Editing an antibody Fv against human nucleoredoxin-like protein 2 (NXNL2)

Target sequence: MVDILGERHLVTCKGATVEAEAALQNKVVALYFAAARCAPSRDFTPLLCDFYTALVAEARRPAPFEVVFVSADGSSQEMLDFMRELHGAWLALPFHDPYRHELRKRYNVTAIPKLVIVKQNGEVITNKGRKQIRERGLACFQDWVEAADIFQNFSV

Starting Fv: VH: QVQLVQSGAEVKKPGSSVKVSCKASGYTFSSYAIHWVRQAPGQGLEWMGEIIPIFGTADYNQRFKGRVTITADESTSTAYMELSSLRSEDTAVYYCARDSEYYDWAFDIWGQGTLVTVSS VL: DIVMTQTPLSLSVTPGQPASISCRSSQSLLYSDGETYLHWYLQKPGQSPQLLIYEVSNRFSGVPDRFSGSGSGTDFTLKISRVEAEDVGVYYCMQSIEWPYTFGQGTKLEIK

Predicted complex (target, then binder):
Amino acid sequence: MVDILGERHLVTCKGATVEAEAALQNKVVALYFAAARCAPSRDFTPLLCDFYTALVAEARRPAPFEVVFVSADGSSQEMLDFMRELHGAWLALPFHDPYRHELRKRYNVTAIPKLVIVKQNGEVITNKGRKQIRERGLACFQDWVEAADIFQNFSV
Amino acid sequence: QVQLVQSGAEVKKPGSSVKVSCKASGYTFSSYAIHWVRQAPGQGLEWMGEIIPIFGTADYNQRFKGRVTITADESTSTAYMELSSLRSEDTAVYYCARDSEYYDWAFDIWGQGTLVTVSS
Amino acid sequence: DIVMTQTPLSLSVTPGQPASISCRSSQSLLYSDGETYLHWYLQKPGQSPQLLIYEVSNRFSGVPDRFSGSGSGTDFTLKISRVEAEDVGVYYCMQSIEWPYTFGQGTKLEIK
């Protein structure tokens, strides 16, 4: 169960709405804090996209992994343009959802981009998802899924 | 090249306010929190609060709540700390510092400090 | 608030000799992500503080390898294997696992 997002709706880059519980159930969840106008966010997002694509979108057995973008953009249009330009086929909190601010505070996000890896109950697996992807690539996911204690059949 | 440059020293009377500026250069100002830390003469360091410019939100040490206001202006890459109802014990050097780009919740770049003297 | 206690508060060292500074926290600095957020800063005379060691034992860029940090839980140590004249100043530990962030009282290092 995704306790921190269970009642909410998430959006795709095409504007489609999905229920958070259905989309995130039984997965390792990465909360991605970023903004289009920030160069470090634009530099990292393609790396995260490659990581996600290899694990989920192009894998023979998709990994139990999902990204939820928590935008710090200044408008809905900036957010969607950023997602369309650089993001993978993951999800986001709606721009107007005030819960974006609650998540920033809950996980003490003081710099962006930030990738916080969480369990279904919202407990932190690591605050260093960005660093781990840069240093170890796909190998870091095995540590995350073990820490999450999720059943998995996936290949990478 | 990455630096934080603070406004100059100030002398204030008790009961007044002071606003210290901190101008960033050489990095993406909006991406990283700016923290404010003060140091009374001959004393240690005391964290006052932070602002994350991209979020536009500030968080405060409860000791200063009600007297401190921290703001940021993305267009000028400048953070501000305003301390009101000044007392003689507020005499200190006030530093701004950047949250580290690579090392969570550590301060990797510091301003030169601003001496604020409160005397009657 | 997490209280950070440094010992000694003052240290006088002959050049070339080792120095050791202790920092104790009133509660564990191990965060929920499995990391420990204890940092060391050096404030040289007339200067702003500068980051020396982050997350217990990692040297910040440009910091000489004669500086090392260790510890866990509530007990932490900064060591200087061979003190040099440029090492004079006040050393501070800081925790950043919860607000307010808090510093130790400082340890003043002097050369004999």
């Amino acid at each position: 169960m995704v306790d921190i997002l269970g009642e909410r709706h998430l959006v795709t880059c095409k504007g489609a709405t999905v229920e958070a519980e259905a989309a995130l159930q039984n997965k390792v969840v990465a909360l991605y804090f970023a903004a289009a106008r920030c160069a470090p966010s634009r530099d990292f997002t393609p790396l995260l996209c490659d990581f996600y694509t290899a694990l989920v979108a192009e894998a023979r057995r998709p990994a139990p992994f999902e990204v939820v973008f928590v935008s710090a953009d200044g408008s809905s249009q900036e957010m969607l343009d950023f997602m369309r330009e650089l993001h993978g086929a993951w999800l986001a909190l709606p721009f107007h959802d005030p819960y974006r601010h609650e998540l920033r505070k809950r996980y003490n996000v003081t710099a962006i981009p930030k990738l916080v890896i969480v369990k279904q109950n919202g407990e932190v697996i690591t605050n260093k998802g960005r660093k781990q992807i840069r240093e170890r690539g796909l190998a870091c996911f095995q540590d995350w899924v073990e820490a999450a204690d999720i059943f998995q059949n996936f290949s990478v | 090249q990455v630096q934080l440059v603070q406004s100059g020293a100030e002398v204030k009377k008790p009961g007044s306010s002071v606003k210290v500026s901190c101008k960033a250069s050489g990095y993406t100002f909006s991406s990283y929190a700016i923290h404010w830390v003060r140091q009374a003469p001959g004393q240690g360091l005391e964290w006052m609060g932070e602002i994350i410019p991209i979020f536009g939100t500030a968080d405060y040490n409860q000791r200063f709540k009600g007297r401190v206001t921290i703001t940021a202006d993305e267009s000028t890459s400048t953070a501000y700390m305003e301390l009101s109802s000044l007392r003689s014990e507020d005499t200190a050097v006030y530093y701004c510092a950047r949250d580290s780009e690579y090392y969570d919740w550590a301060f990797d770049i510091w301003g030169q400090g601003t001496l604020v003297t409160v005397s009657s | 608030d997490i209280v950070m206690t440094q010992t000694p508060l003052s240290l006088s060292v002959t050049p070339g000799q080792p120095a050791s500074i202790s920092c104790r926290s009133s509660q564990s600095l191990l965060y929920s992500d499995g990391e420990t957020y204890l940092h060391w800063y050096l404030q040289k005379p007339g200067q702003s503080p500068q980051l020396l060691i982050y997350e217990v034992s990692n040297r910040f860029s440009g910091v000489p390898d004669r500086f090392s940090g260790s510890g866990s839980g509530t007990d932490f140590t900064l060591k200087i294997s061979r003190v040099e004249a440029e090492d004079v100043g006040v050393y501070y530990c800081m925790q950043s696992i919860e607000w307010p962030y808090t510093f130790g009282q400082g340890t003043k290092l002097e050369i004999k």

The site on NXNL2 is mostly loops: Ala35 to Cys38, Ala72, Asn108 to Ile112 and Val124 to Lys128, with Arg104 on a helix and Lys114 on a strand. In the starting design, VH covers the nonpolar residues and Thr110, while VL meets Asn108 and the Lys128 loop.

Antibody residues are marked VH or VL and numbered sequentially along each chain; unmarked residues belong to the target. All structures and effects here come from computation, not experiment. Each mutant is built on and compared with the reference, the best design so far.

1. What happens when the starting design receives VH Y27G, VH W105F and VL W99L? Prediction: Affinity is expected to fall sharply. In the reference, VH Trp105 of CDR-H3 lies against Asn108 and Thr110 and hydrogen-bonds to both, VL Trp99 grazes Asn108, and VH Tyr27 has no stable contact. Phenylalanine lacks tryptophan's ring NH donor, which may matter, but the mutant cannot be placed reliably on the target and no single edit can be blamed.

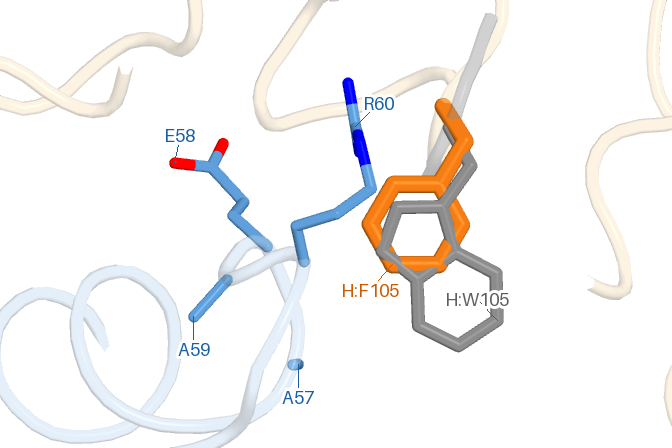
VH W105F near Ala57, Glu58, Ala59 and Arg60, with the old binder overlaid on the new pose, the old side chain gray, the new one orange and target residues blue. Throughout, dashed lines are the polar contacts of just the one model drawn; the description keeps to bonds found in a majority of the models.

2. How do VH Y27G, VH E50V and VL I97T fare together? Prediction: They are expected to reduce affinity. VH Glu50 in CDR-H2 lightly touches Asn108 and Thr110, which valine does not; the other edited positions stay out of contact. VH Ser31 gains Pro40, but VH Tyr32 loses Ala111 and VH Ile54 loses Cys38, suggesting that the VH loops settle differently.

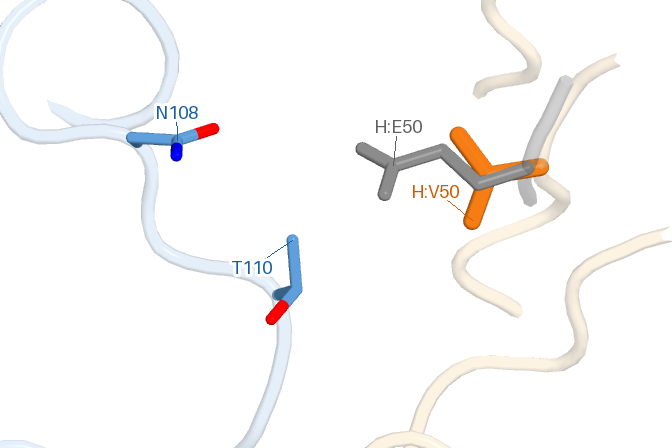
VH E50V with Asn108 and Thr110.

3. What does VH S30F do in CDR-H1? Prediction: This edit is expected to hurt. Serine only brushes Cys38, whereas phenylalanine rests on Arg37 and Cys38. VH Thr28, however, loses Cys38 and Pro40, and VH Ile54 loses Ala35. The bulky ring may displace its neighbours at a cost that new CDR-H2 contacts with His101 and Arg104 do not repay.

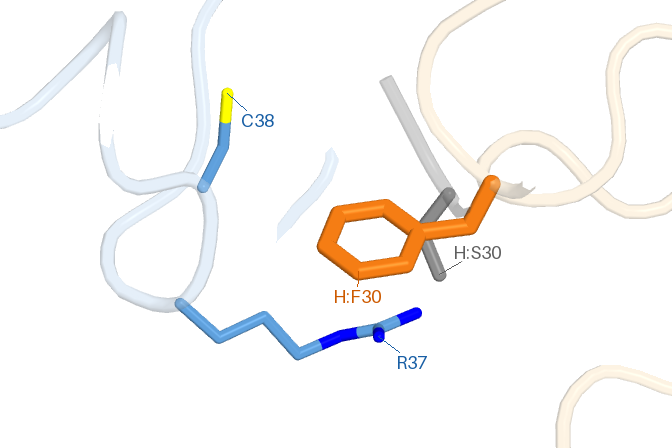
VH S30F with Arg37 and Cys38.

4. What is the effect of VL I97T alone? Prediction: Predicted affinity increases slightly, and this mutant becomes the reference. Neither side chain at this CDR-L3 position holds a contact with the target, so contacts do not explain the gain. The loss in mutant 2 probably comes from its VH edits.

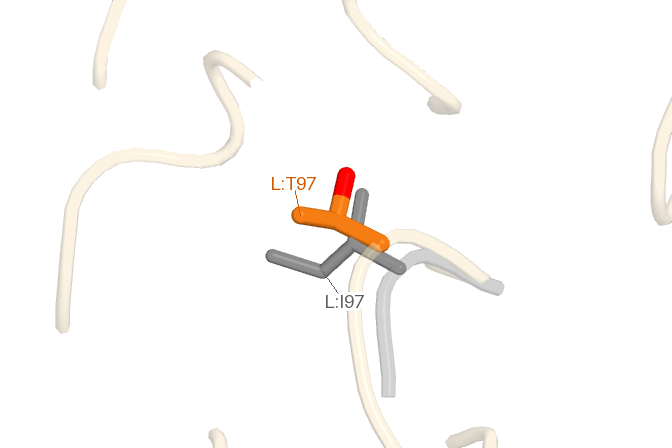
VL I97T, with no target residue near enough to draw.

5. How does the new reference respond to VH E101Q and VL D33Y? Prediction: Expected affinity is about the same, and the edits are not kept. VH Gln101 gives up the glutamate's salt bridge to Arg130. In CDR-L1, VL Asp33 contacts Val124, Thr126 and Asn127, while the longer tyrosine reaches Ile125 and hydrogen-bonds to Lys119 and the Ala147 backbone. Gains and losses may cancel.

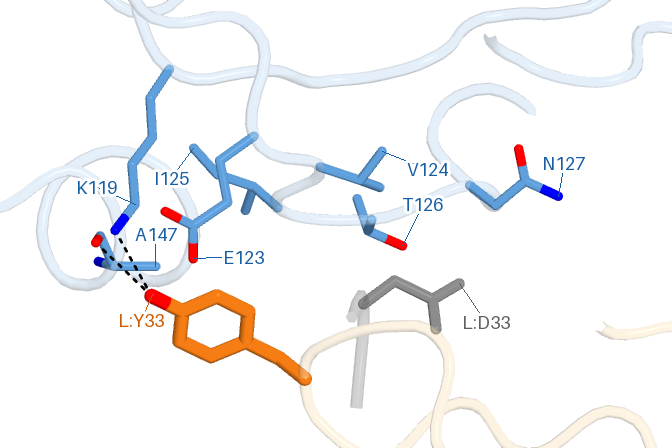
VL D33Y with Lys119, Val124 to Asn127, and Ala147.

6. What follows from VH Y27G, VL W99Y and VL Y101W? Prediction: Predicted affinity decreases. In CDR-L3, VL Tyr99 keeps the packing against Asn108 and adds a hydrogen bond, but VL Trp101 loses the one that tyrosine makes there. VH position 27 remains out of contact, yet Ala111 and Cys38 lose the same packing as in mutant 2. A flexible glycine in CDR-H1 could therefore share the blame.

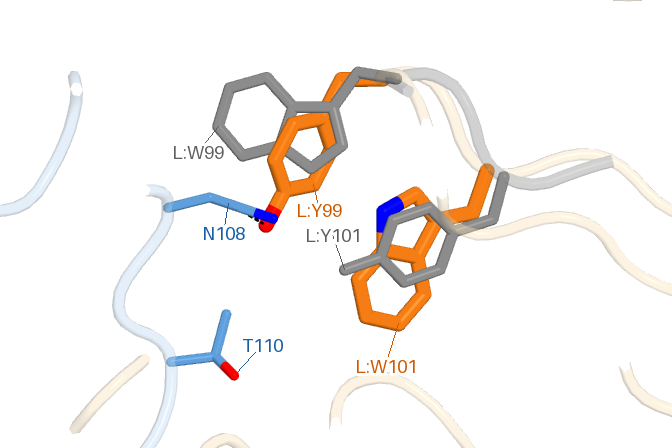
VL W99Y and VL Y101W with Asn108 and Thr110.

7. What about VH Y27G with VH D104E? Prediction: The pair is expected to reduce affinity. VH Asp104 in CDR-H3 forms salt bridges with Lys114 and Lys128; glutamate, with the same charge but a longer reach, keeps only Lys114. Packing on Cys38 and Pro40 also thins. Either a poorer fit between the lysines or a loosened CDR-H1 could be responsible.

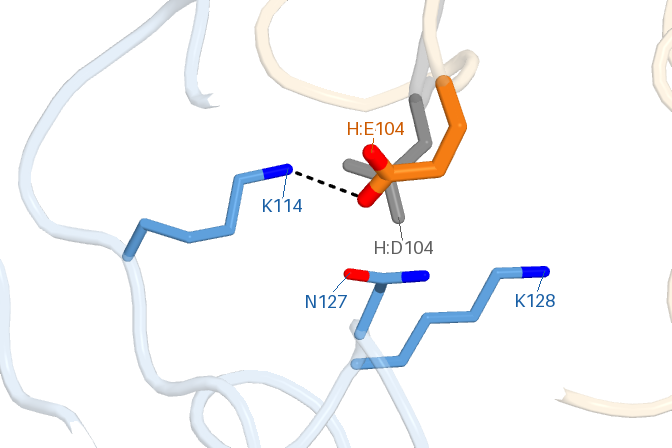
VH D104E with Lys114, Asn127 and Lys128.

8. How do VH Y102E and VH Y103G in CDR-H3 affect the design? Prediction: They are expected to enhance affinity, and both enter the reference. The contacts do not show why: VH Tyr102 loses its hydrogen bond to Arg134, VL Tyr37 loses one to Lys128, and neither new residue steadily touches the target. Less bulk may relax the loop, or negative charge may suit the basic surroundings.

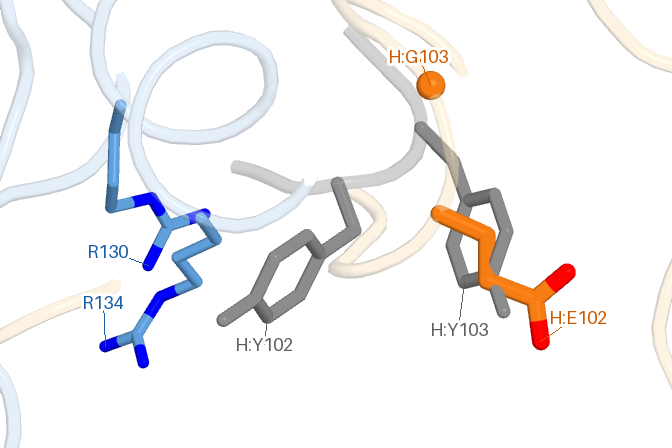
VH Y102E and VH Y103G with Arg130 and Arg134.

9. What comes of VH S31T, VH T57E and VL E98Q? Prediction: Predicted affinity hardly moves, so the reference stands. VH Thr31 retains the backbone hydrogen bond to Ile112 and adds packing there and on Cys38. Where VH Thr57 only skims Arg104, glutamate forms a salt bridge and also hydrogen-bonds to His101. VL position 98 has no contact either way. VH Thr28 leaves Cys38 and Pro40, which may offset the gains.

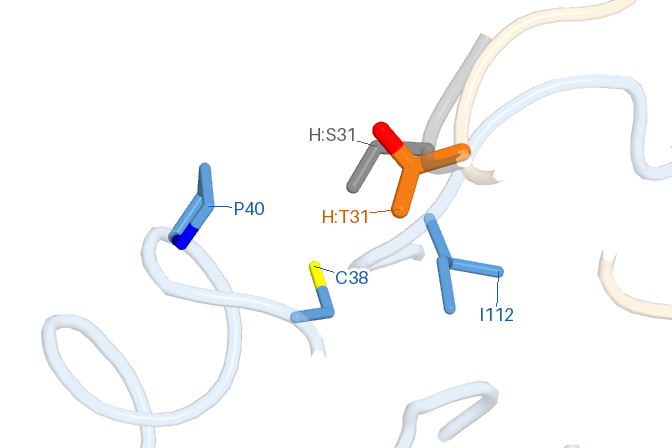
VH S31T with Cys38, Pro40 and Ile112.

10. And if VH T57E and VL E98Q come with VL S32K? Prediction: No real change in affinity is expected, and nothing is carried forward. VH Glu57 again engages His101 and Arg104. VL Lys32 lies against Val124, which serine scarcely reaches, and hydrogen-bonds to the Arg106 backbone, while VH Phe55 loses Ile112. The new polar contacts may only just repay the cost of shedding water.

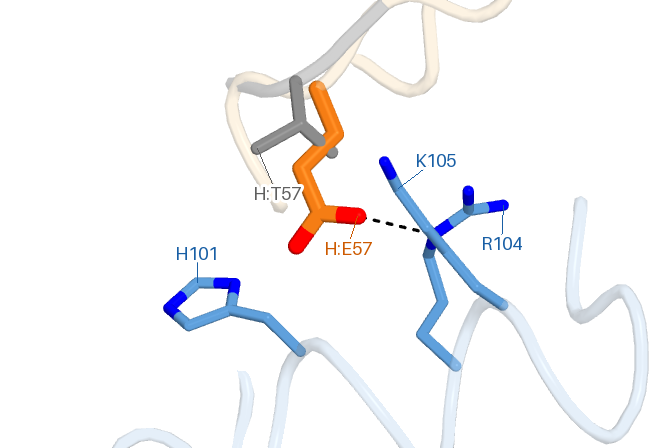
VH T57E with His101, Arg104 and Lys105.

11. What do VH I52L, VH I54V and VH T57E do together in CDR-H2? Prediction: They are expected to help, and this mutant is the new reference. VH Leu52 keeps Thr110 and adds Val109. The smaller VH Val54 retains Cys38, Ala72 and Ile112, and trades packing on Ala35 and Arg37 for a backbone hydrogen bond to Arg37. VH Glu57 pairs with His101 and Arg104, and VH Phe55 shifts from Ile112 to Phe33. Since VH T57E also appears in neutral mutants, the reshaped nonpolar side chains plausibly contribute, though no edit is isolated.

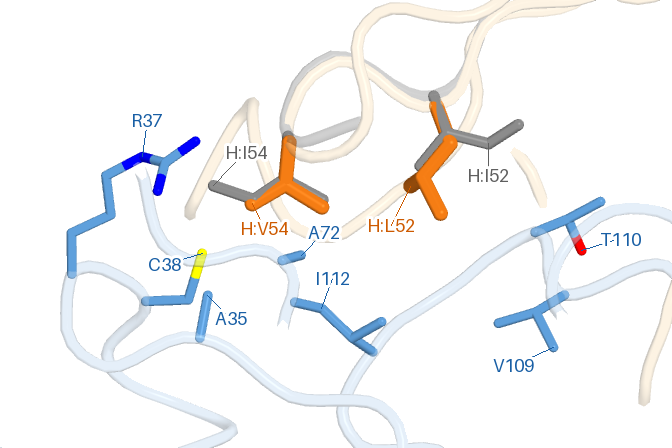
VH I54V and VH I52L with Ala35, Arg37, Cys38, Ala72, Val109, Thr110 and Ile112.

12. What is the result of VL Y31F and VL E55Q? Prediction: Modelled affinity stays level, and the reference is unchanged. VL Phe31 sits more firmly on Val124 than tyrosine does, while neutral VL Gln55 reduces the Lys128 salt bridge to a hydrogen bond. Lys114 exchanges its salt bridge with VH Asp104 for bonds to the CDR-H3 backbone, and VH Glu57 loses His101. These trades appear to balance.

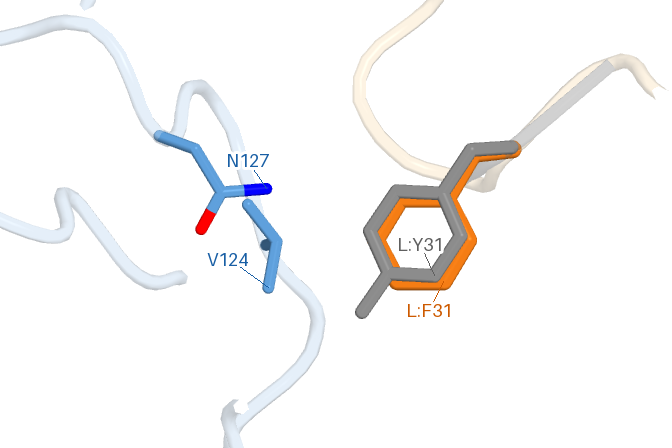
VL Y31F with Val124 and Asn127.

13. How does VH D99S in CDR-H3 compare? Prediction: It is expected to leave affinity much as it is, and is not adopted. Serine still rests against Thr110 but lacks the aspartate's hydrogen bond. That bond may be worth little, or new packing of VH Leu52 on Arg104 and VL Tyr31 on Val124 may compensate.

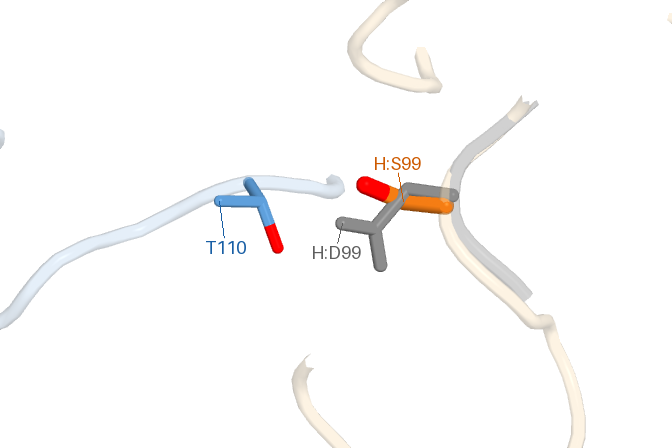
VH D99S with Thr110.

14. What happens with VH T28D, VH F55W and VL E98Q? Prediction: Predicted affinity is essentially unchanged, and the reference stays. VH Trp55 keeps the phenylalanine's partners, Phe33, Ala72 and Arg104, and extends to Ser71, Arg100 and His101. Meanwhile VH Asp28 keeps Pro40 but loses Cys38, VH Leu52 loses Val109, and VL Gln98 remains out of contact. The larger ring seems to fit, though these losses may mask any benefit.

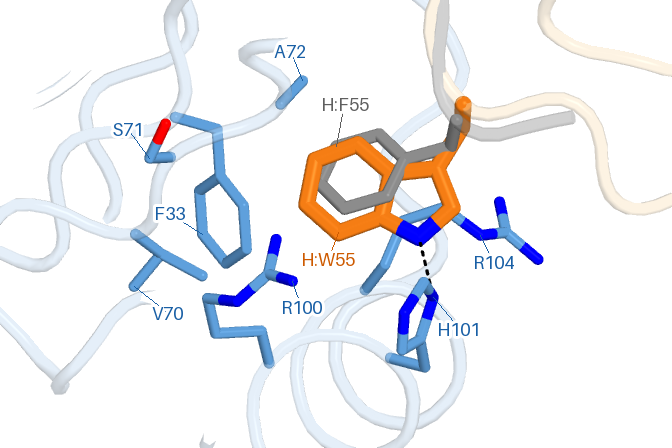
VH F55W with Phe33, Ser71, Ala72, Arg100, His101 and Arg104.

The best design overall is mutant 11, whose predicted affinity is far above that of the start. It carries VH I52L, I54V, T57E, Y102E and Y103G, together with VL I97T, and its interface is modelled with confidence.

Final Fv: VH: QVQLVQSGAEVKKPGSSVKVSCKASGYTFSSYAIHWVRQAPGQGLEWMGEILPVFGEADYNQRFKGRVTITADESTSTAYMELSSLRSEDTAVYYCARDSEEGDWAFDIWGQGTLVTVSS VL: DIVMTQTPLSLSVTPGQPASISCRSSQSLLYSDGETYLHWYLQKPGQSPQLLIYEVSNRFSGVPDRFSGSGSGTDFTLKISRVEAEDVGVYYCMQSTEWPYTFGQGTKLEIK

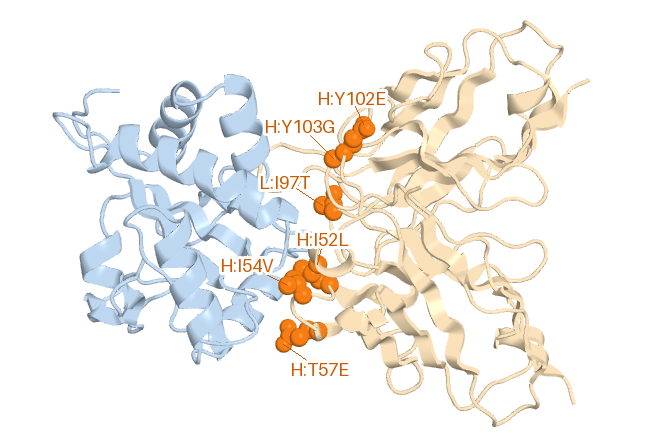
The final complex, with the target pale blue, the Fv pale orange and side chains that differ from the start as orange spheres.

Against this target, the predictions favor a close-fitting core bordered by acids. Aliphatic side chains at VH 52 and 54 cover Val109, Thr110, Cys38, Ala72 and Ile112, and an aromatic ring at VH 55 meets Phe33. The backbones of VH Ser31 and VH Ala33 bond to Ile112 and Thr110, while hydrogen-bonding aromatics at VH 105, VL 99 and VL 101 surround Asn108. Acids at VH 50, 57 and 59 face Arg104, VH Glu74 faces Arg37, and VH Asp104 spans Lys114 and Lys128, the latter shared with VL Glu55. Away from direct contact, the models prefer glutamate and glycine together at VH 102 and 103 and, slightly, threonine at VL 97.

The predictions disfavor a bulky ring at VH 30. Every mutant containing VH Y27G is also expected to lose affinity, although its effect cannot be separated from those of VH W105F, VH E50V, VH D104E or the edits at VL 99 and 101, so all deserve caution. Added contacts often bring no predicted gain when existing ones are lost elsewhere.